Editing a minibinder against a RecG C-terminal domain-containing protein

The target is an ATP-dependent DNA helicase RecG C-terminal domain-containing protein from Eubacteriales, possibly a single domain of it. Its site is mostly helical, with hydrophobic patches among charged and polar residues.

Target sequence: MAKVYTEEVDIERVKVDIKSGEVDIESTKVDIRNKLLSFSDTISEKTINHTVEIFSKCGKENCFGRTIVEEITGLKPSRASKLIKLLVDSEVIVPVTGHGKGKYRFQ

Starting binder, 89 residues: SEAEEMIKILKRYVRHFSPKKAMRYAREYLIKLVRKSPDPEKLVKEVMKEAEKARKAAKKAGNKKAFNFFKNFLRYARKVLRVVKELAQ

Backbone model:
């Protein structure tokens, strides 16, 4: 009796994943995780998850400030400010010019 | 190389995430690279070569978490290689 390795069902999922046309959002999530992990040896999983959460709500086109970060993540003001500083320093987000202080967007 | 950079990052996934999440994120990363690559078959083969080195190093170091991760990742990468070859026909 021939033993068939049971992972053959997963091949069709792999085909779907490779052929999926518009995966810019998922690709950006990979980039965010990799950039944060490369920037900091001590970064927490929670910090990475918060960042992906903000991206999921704001995308690249919507500006956000600390209040939105607090709303999305549940972080208190000082921790939201620390997160924003980390994201600016790691170049995951950039300040938005010409719209007053405290606005950012994903790159 | 891209393959060496990927394995460097996958080692961080192993340290920072649970085994289930680390594997999910690693699969997403491989698919991203395959979709971008002008030569996906060559890319996957190079990634597998580097992952095999990492699996061997983890076994030698007694690092069971990393060994199991790279073993399972290689199993997935073999499926990706089969798919890439099939799609090239």
């Amino acid at each position: 009796m021939a033993k068939v390795y049971t992972e053959e069902v997963d091949i069709e999922r792999v085909k779907v994943d490779i052929k999926s046309g518009e995966v810019d959002i998922e690709s950006t999530k990979v980039d965010i995780r990799n950039k944060l992990l490369s920037f900091s040896d001590t970064i927490s999983e929670k910090t990475i998850n918060h960042t992906v959460e903000i991206f999921s709500k704001c995308g690249k086109e919507n500006c956000f400030g600390r209040t939105i970060v607090e709303e999305i993540t549940g972080l208190k003001p000082s921790r939201a400010s620390k997160l924003i500083k980390l994201l600016v320093d790691s170049e995951v987000i950039v300040p938005v010019t010409g719209h007053g202080k405290g606005k950012y967007r994903f790159q | 190389s891209e393959a060496e950079e990927m394995i460097k990052i996958l080692k961080r996934y192993v340290r920072h995430f649970s085994p289930k999440k680390a594997m999910r994120y690693a699969r997403e990363y491989l698919i991203k690279l395959v979709r971008k690559s002008p030569d996906p078959e060559k890319l996957v083969k190079e990634v597998m070569k580097e992952a095999e080195k990492a699996r061997k190093a983890a076994k030698k170091a007694g690092n069971k978490k990393a060994f199991n991760f790279f073993k399972n990742f290689l199993r997935y990468a073999r499926k990706v290689l089969r798919v890439v070859k099939e799609l090239a026909q």

All structures and outcomes here are computed rather than measured, so real binding may differ. Each round edits the current lead, the best binder so far, beginning with the starting design.

Round 1. Does Arg35 to Lys cost us anything in binding? Prediction: Yes, binding weakens. Arg35, in binder helix 2, lies against target Ile18 and Gly21 and hydrogen-bonds to the backbone of target Ser20. Lysine keeps the charge, so arginine's reach or hydrogen bonding may matter here, but the variant cannot be placed reliably. The edit is dropped.

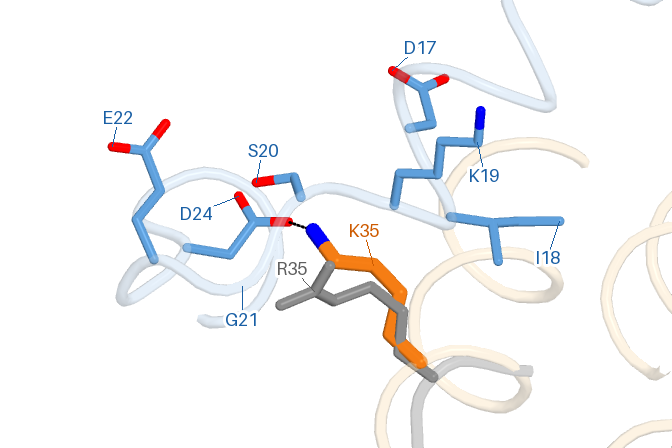
Arg35 to Lys near target Ile18 and Ser20, with the old side chain gray, the new one orange and target residues blue. The close-ups each come from a single predicted structure, whose polar contacts are dashed; the text follows the consensus of the predictions, so the two can differ.

Round 2. With Tyr25 to Arg, does the binder become less sticky? Prediction: Yes, less sticky. Tyr25 in helix 2 rests against target Arg33. The new contacts are uncertain, but replacing a ring with a positive charge beside another arginine could cause repulsion. The current lead stands.

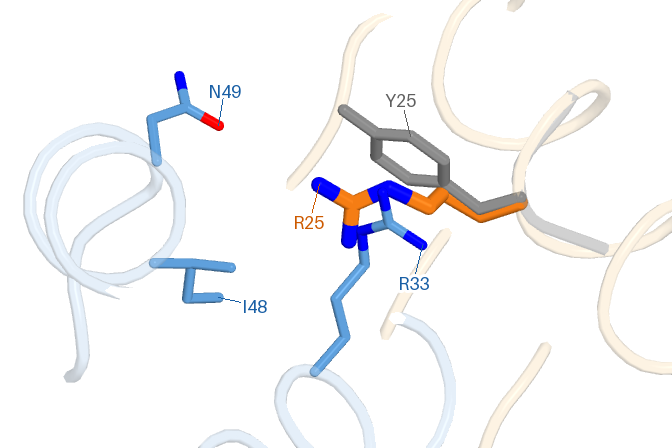
Tyr25 to Arg, overlaid on the earlier design's pose, near target Arg33, Ile48 and Asn49.

Round 3. What happens to binding with His16 to Lys, Phe17 to His, Arg35 to Asn and Arg82 to Tyr? Prediction: It probably deteriorates. Binder His16 and Phe17 cover target Leu37, Ile43 and Ile48, Arg35 holds the target's Ile18 region, and Arg82 only grazes target Ile11. More polar residues at 16 and 17 may suit that hydrophobic patch poorly, but no dependable pose emerges and no single edit can be blamed. None is kept.

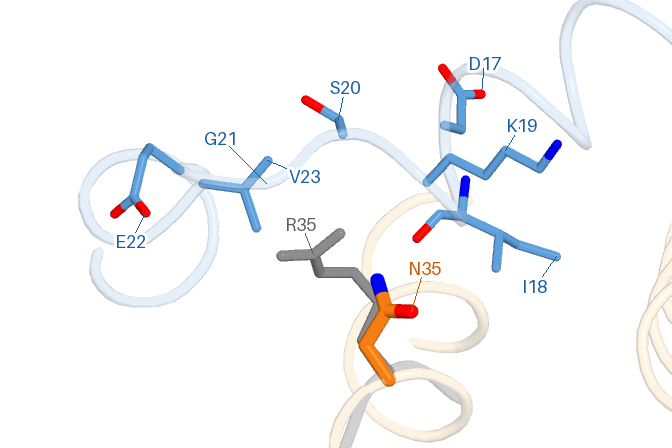
Arg35 to Asn, overlaid on the earlier design's pose, near target Ile18, Ser20 and Gly21.

Round 4. Do Ile9 to Lys and Val83 to Met cost us any binding? Prediction: Yes, binding drops. Ile9 in helix 1 touches target Asn34, while Val83 in helix 4 nestles among target Val14, Lys15 and Ile18. Either the new charge or the longer side chain could disturb the fit, though the variant's placement is unclear. Both edits are discarded.

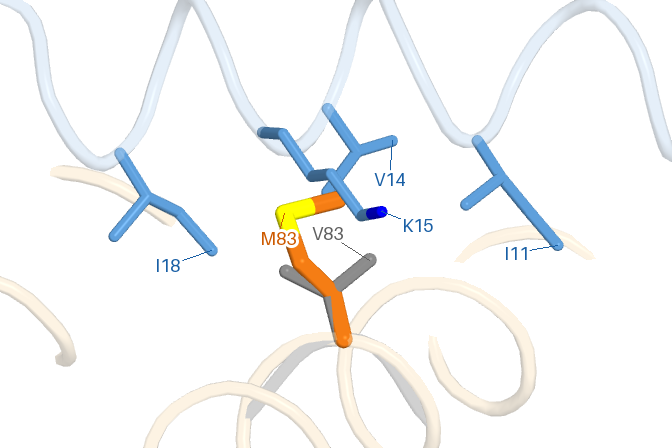
Val83 to Met, overlaid on the earlier design's pose, near target Val14, Lys15 and Ile18.

Round 5. With Phe17 to Tyr and Leu87 to Val, does the binder become less sticky? Prediction: Yes, it does. Loop residue Phe17 meets target Glu45 and Ile48, and Leu87 in helix 4 meets target Lys19. The added hydroxyl may fit badly, or valine may fall short, but there is no trustworthy pose to check. The starting design remains the current lead.

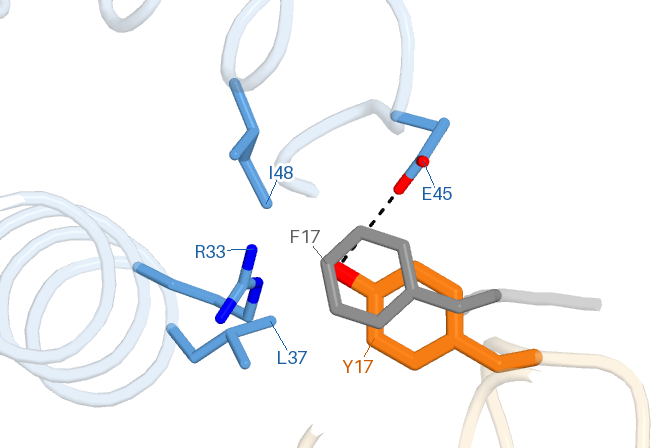
Phe17 to Tyr near target Leu37, Glu45 and Ile48.

Round 6. What happens to binding when the binder carries Ser18 to Pro? Prediction: Binding probably improves. Both residues merely brush target Glu45, while binder His16 shifts its hydrogen bond from the backbone of target Ile43 to that of Asp41. Direct contact explains little; proline may instead stiffen this binder loop in a useful shape. The variant becomes the current lead.

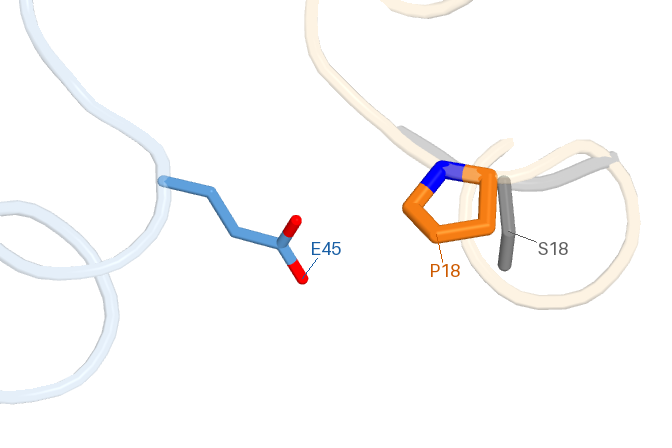
Ser18 to Pro beside target Glu45.

Round 7. Do Arg12 to Tyr, Lys32 to Arg, Arg35 to Lys and Val83 to Tyr cost us any binding? Prediction: Yes, a great deal. Binder Arg12 and Lys32 form salt bridges with target Asp41 and Asp31, respectively, and Arg35 and Val83 both touch target Ile18. Tyrosine cannot keep the bridge at 12 and may crowd position 83, though the new arrangement is unresolved. All are dropped.

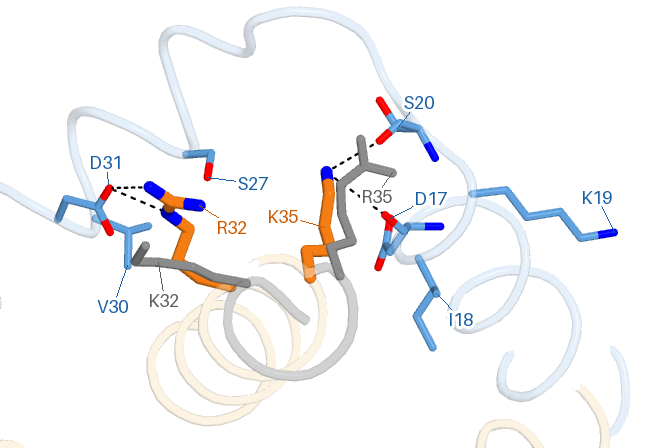
Arg35 to Lys and Lys32 to Arg near target Ile18, Ser27, Val30 and Asp31.

Round 8. With Tyr29 to His and Lys79 to Asn, does the binder become less sticky? Prediction: Yes, far less sticky. Tyr29 in helix 2 covers target Val30 and Asn34. Lys79 in helix 4 lies along target Glu7 and Ile11 and pairs with target Asp10. Smaller polar replacements may give up this packing, but their contacts cannot be established. Neither is kept.

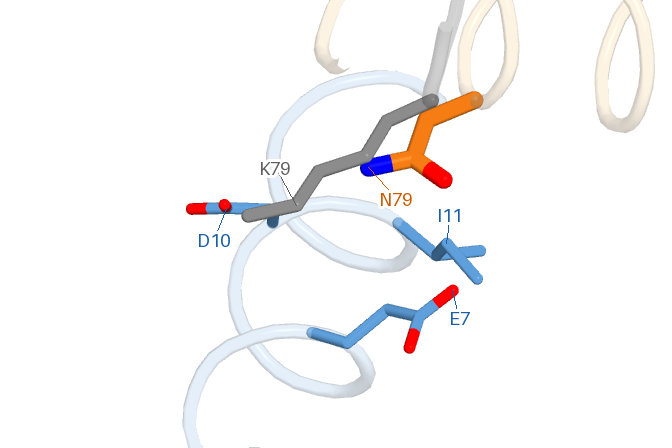
Lys79 to Asn near target Glu7, Asp10 and Ile11.

Round 9. What happens to binding with Arg82 to Leu? Prediction: It probably stays level. Arg82 in helix 4 forms a salt bridge with target Glu8 and leans on target Ile11, whereas leucine only skims Ile11. Binder Arg35 and Lys79 also lose touch with target Val23 and Glu7, respectively. These contacts appear dispensable, and the current lead is unchanged.

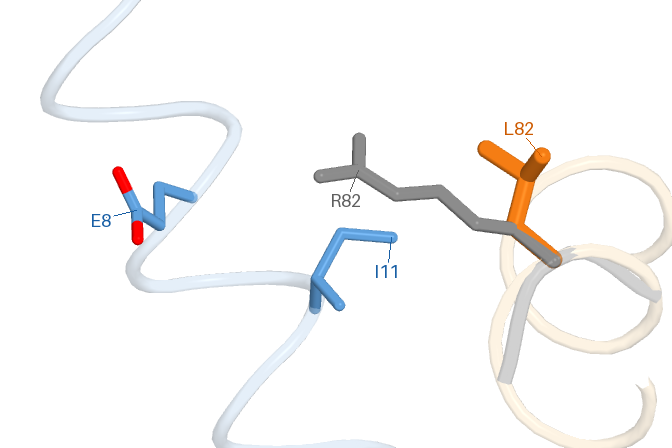
Arg82 to Leu near target Glu8 and Ile11.

Round 10. Does Tyr25 to Trp cost us anything in binding? Prediction: Yes, binding weakens. Tryptophan keeps the contact with target Arg33 and adds target Ile48. However, binder His16 stops packing against target Leu37 and Ile43, and binder Lys79 leaves target Glu7. The larger ring may gain its contact by unsettling the fit elsewhere. Tyr25 stays.

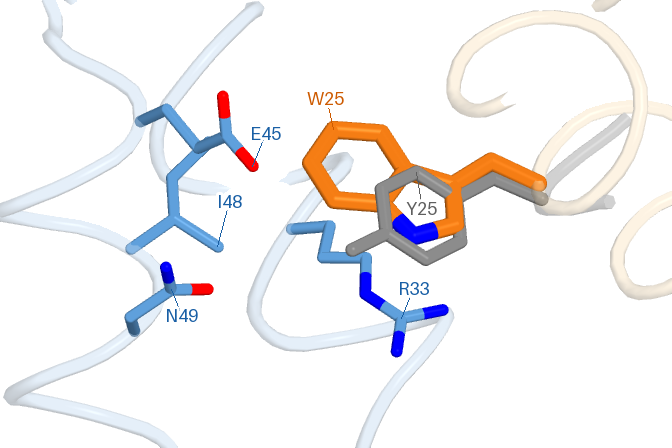
Tyr25 to Trp near target Arg33 and Ile48.

Round 11. With Ile9 to Met and Glu28 to Lys, does the binder become less sticky? Prediction: No, it becomes stickier. Met9 keeps the contact with target Asn34 and also reaches target Leu37, against which binder Arg12 stops packing. Glu28 in helix 2 pairs with target Arg33 but sits near the negative target Glu26; Lys28 gives up that pairing for a salt bridge with Glu26. Added packing, relief of repulsion or both could explain the gain. Both edits enter the current lead.

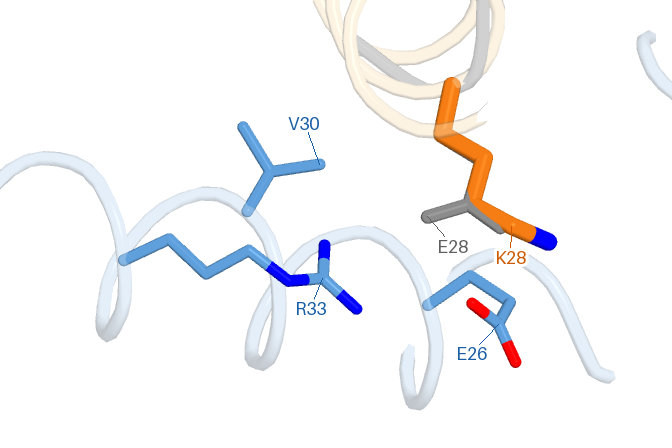
Glu28 to Lys near target Glu26, Val30 and Arg33.

Round 12. What happens to binding when this current lead carries Arg35 to Lys? Prediction: It probably deteriorates sharply. Arg35 now hydrogen-bonds to the backbones of target Ile18 and Ser20 and rests on target Ile18 and Val23. Lysine's single amino group may not replace that network in this setting, though its position is uncertain. The edit is set aside.

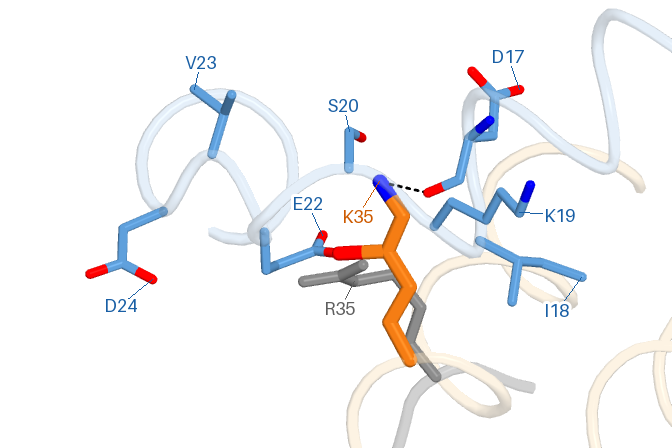
Arg35 to Lys near target Ile18, Ser20 and Val23.

Round 13. Do Arg12 to Lys, Arg35 to Lys, Lys79 to Leu and Ala88 to Ser cost us any binding? Prediction: No, the design gains binding. Lys12 keeps the hydrogen bond to the backbone of target Leu37 and adds packing there. Lys35 still touches target Ile18 and bonds to the Ser20 backbone, but lacks arginine's Ile18 hydrogen bond and Val23 contact. Leu79 gives up the salt bridge to target Asp10 and lies against target Glu7 and Ile11, while Ser88, like alanine, makes no lasting contact. Elsewhere, binder Leu87 gains target Ile18 and binder Arg82 loses its bridge to target Glu8. Better hydrophobic packing may offset Lys35, which is unfavorable alone, but no edit can be singled out for credit. All are carried forward.

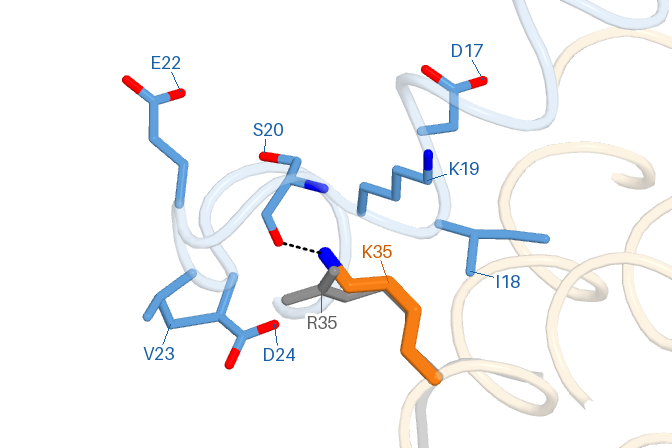
Arg35 to Lys beside target Asp17, Ile18, Ser20 and Val23.

Round 14. With Tyr13 to His, His16 to Gln, Tyr25 to Gln and Leu87 to Tyr, does the binder become less sticky? Prediction: Yes, much less sticky. Tyr13 in helix 1 hydrogen-bonds to target Asn34 and joins His16 against target Leu37. Tyr25 meets target Arg33, and Leu87 meets target Ile18. Reduced ring packing or extra bulk at 87 could be responsible, but no clear pose is available. The current lead holds.

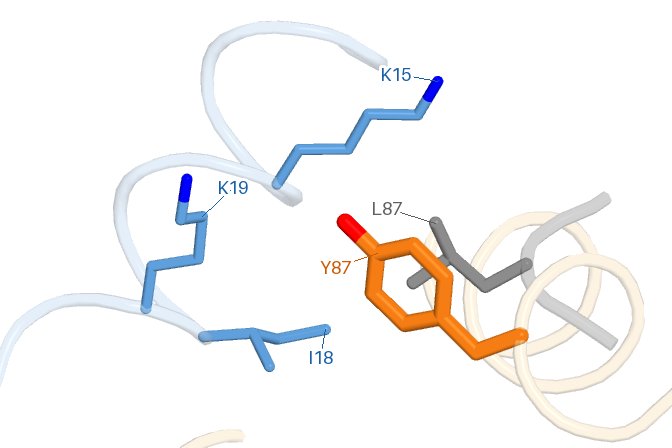
Leu87 to Tyr near target Lys15, Ile18 and Lys19.

Round 15. What happens to binding with Tyr13 to Leu, Lys21 to His, Lys35 to Trp and Val83 to Ala? Prediction: It probably falls steeply. Leucine cannot make Tyr13's hydrogen bond to target Asn34, and histidine is unlikely to keep Lys21's salt bridge with target Glu45. Tryptophan adds bulk near target Ser20, and alanine offers target Val14 less surface. Without a settled pose, any of these could be the cause. None is retained.

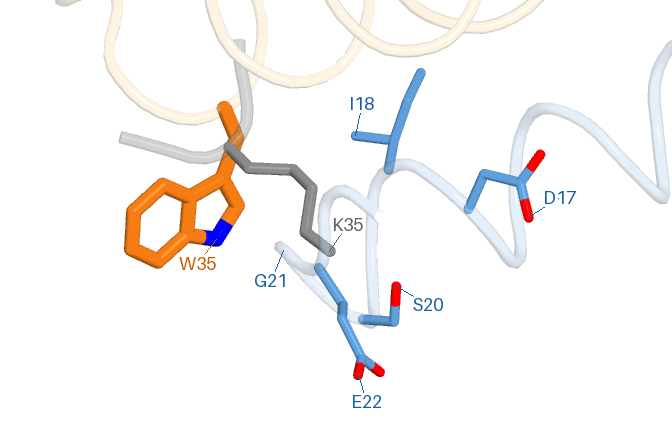
Lys35 to Trp near target Ile18, Ser20 and Gly21.

Round 16. Do Met9 to Val, Lys21 to Tyr, Tyr25 to Trp and Lys32 to Leu cost us any binding? Prediction: Yes, the loss is large. Val9 no longer reaches target Leu37. Tyr21 still touches target Glu45, and Leu32 lies against target Glu26, Ser27 and Val30, but the salt bridges to Glu45 and Asp31 disappear. Trp25, unfavorable alone, again adds target Ile48. Packing seems a poor substitute for charge pairing here, though the effects cannot be separated. The edits are dropped.

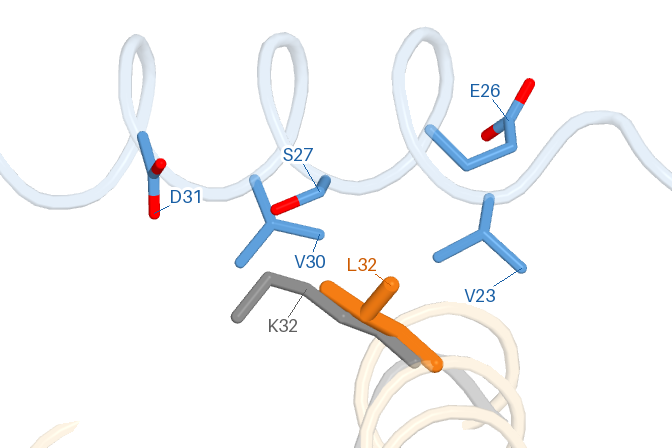
Lys32 to Leu near target Glu26, Ser27, Val30 and Asp31.

Round 17. With Leu79 to Tyr, does the binder become less sticky? Prediction: Yes, far less sticky. Leu79 fits against target Glu7 and Ile11. A rigid, bulky ring may not fit where lysine and leucine do, although the variant cannot be positioned with confidence. Leu79 stays.

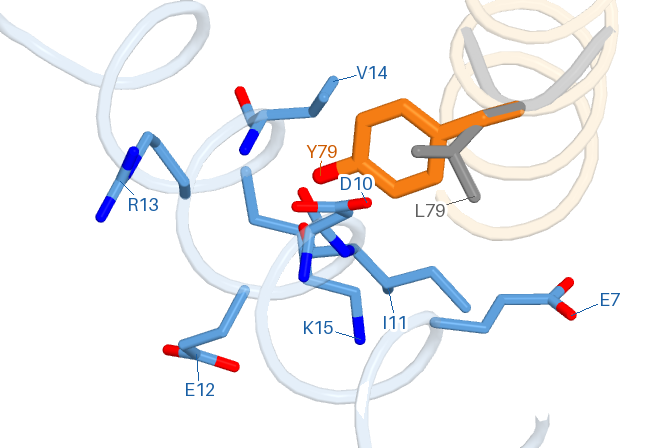
Leu79 to Tyr, overlaid on the earlier design's pose, near target Glu7, Asp10 and Ile11.

The best design overall comes from round 13 and is predicted to bind far better than the start. It carries Ile9 to Met, Arg12 to Lys, Ser18 to Pro, Glu28 to Lys, Arg35 to Lys, Lys79 to Leu and Ala88 to Ser.

Final binder: SEAEEMIKMLKKYVRHFPPKKAMRYARKYLIKLVKKSPDPEKLVKEVMKEAEKARKAAKKAGNKKAFNFFKNFLRYARLVLRVVKELSQ

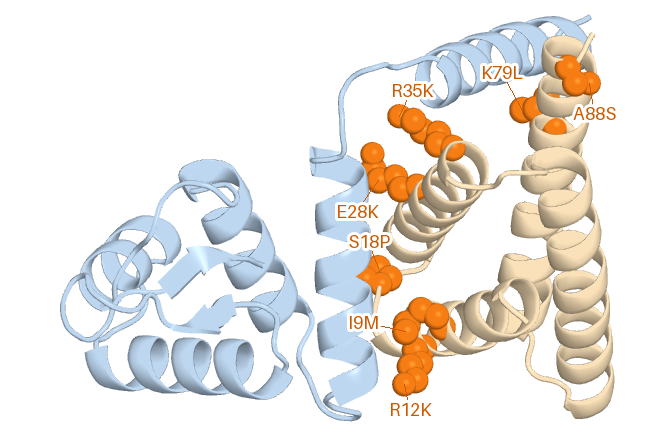
The final complex, with the target pale blue, the binder pale orange and side chains that differ from the start as orange spheres.

The predictions favor covering both of the target's hydrophobic patches. Around target Leu37, the binder uses flexible Met9 and Lys12 and the rings of Tyr13, His16 and Phe17, followed by proline in the loop. Along target Ile11, Val14 and Ile18, it uses aliphatic Leu79, Val83 and Leu87. Between them, binder helix 2 supplies tyrosines at 25 and 29 and lysines at 21, 28 and 32, which pair with target Glu45, Glu26 and Asp31, respectively. Position 35 appears to need a long, positive hydrogen-bond donor, with lysine favored only alongside the other edits of round 13.

The predictions argue against arginine or tryptophan at 25, tyrosine at 79 and, less directly, resizing Val83 or removing the helix 2 lysines. Only Pro18 shows a predicted gain on its own, so the other retained edits are best treated as combinations.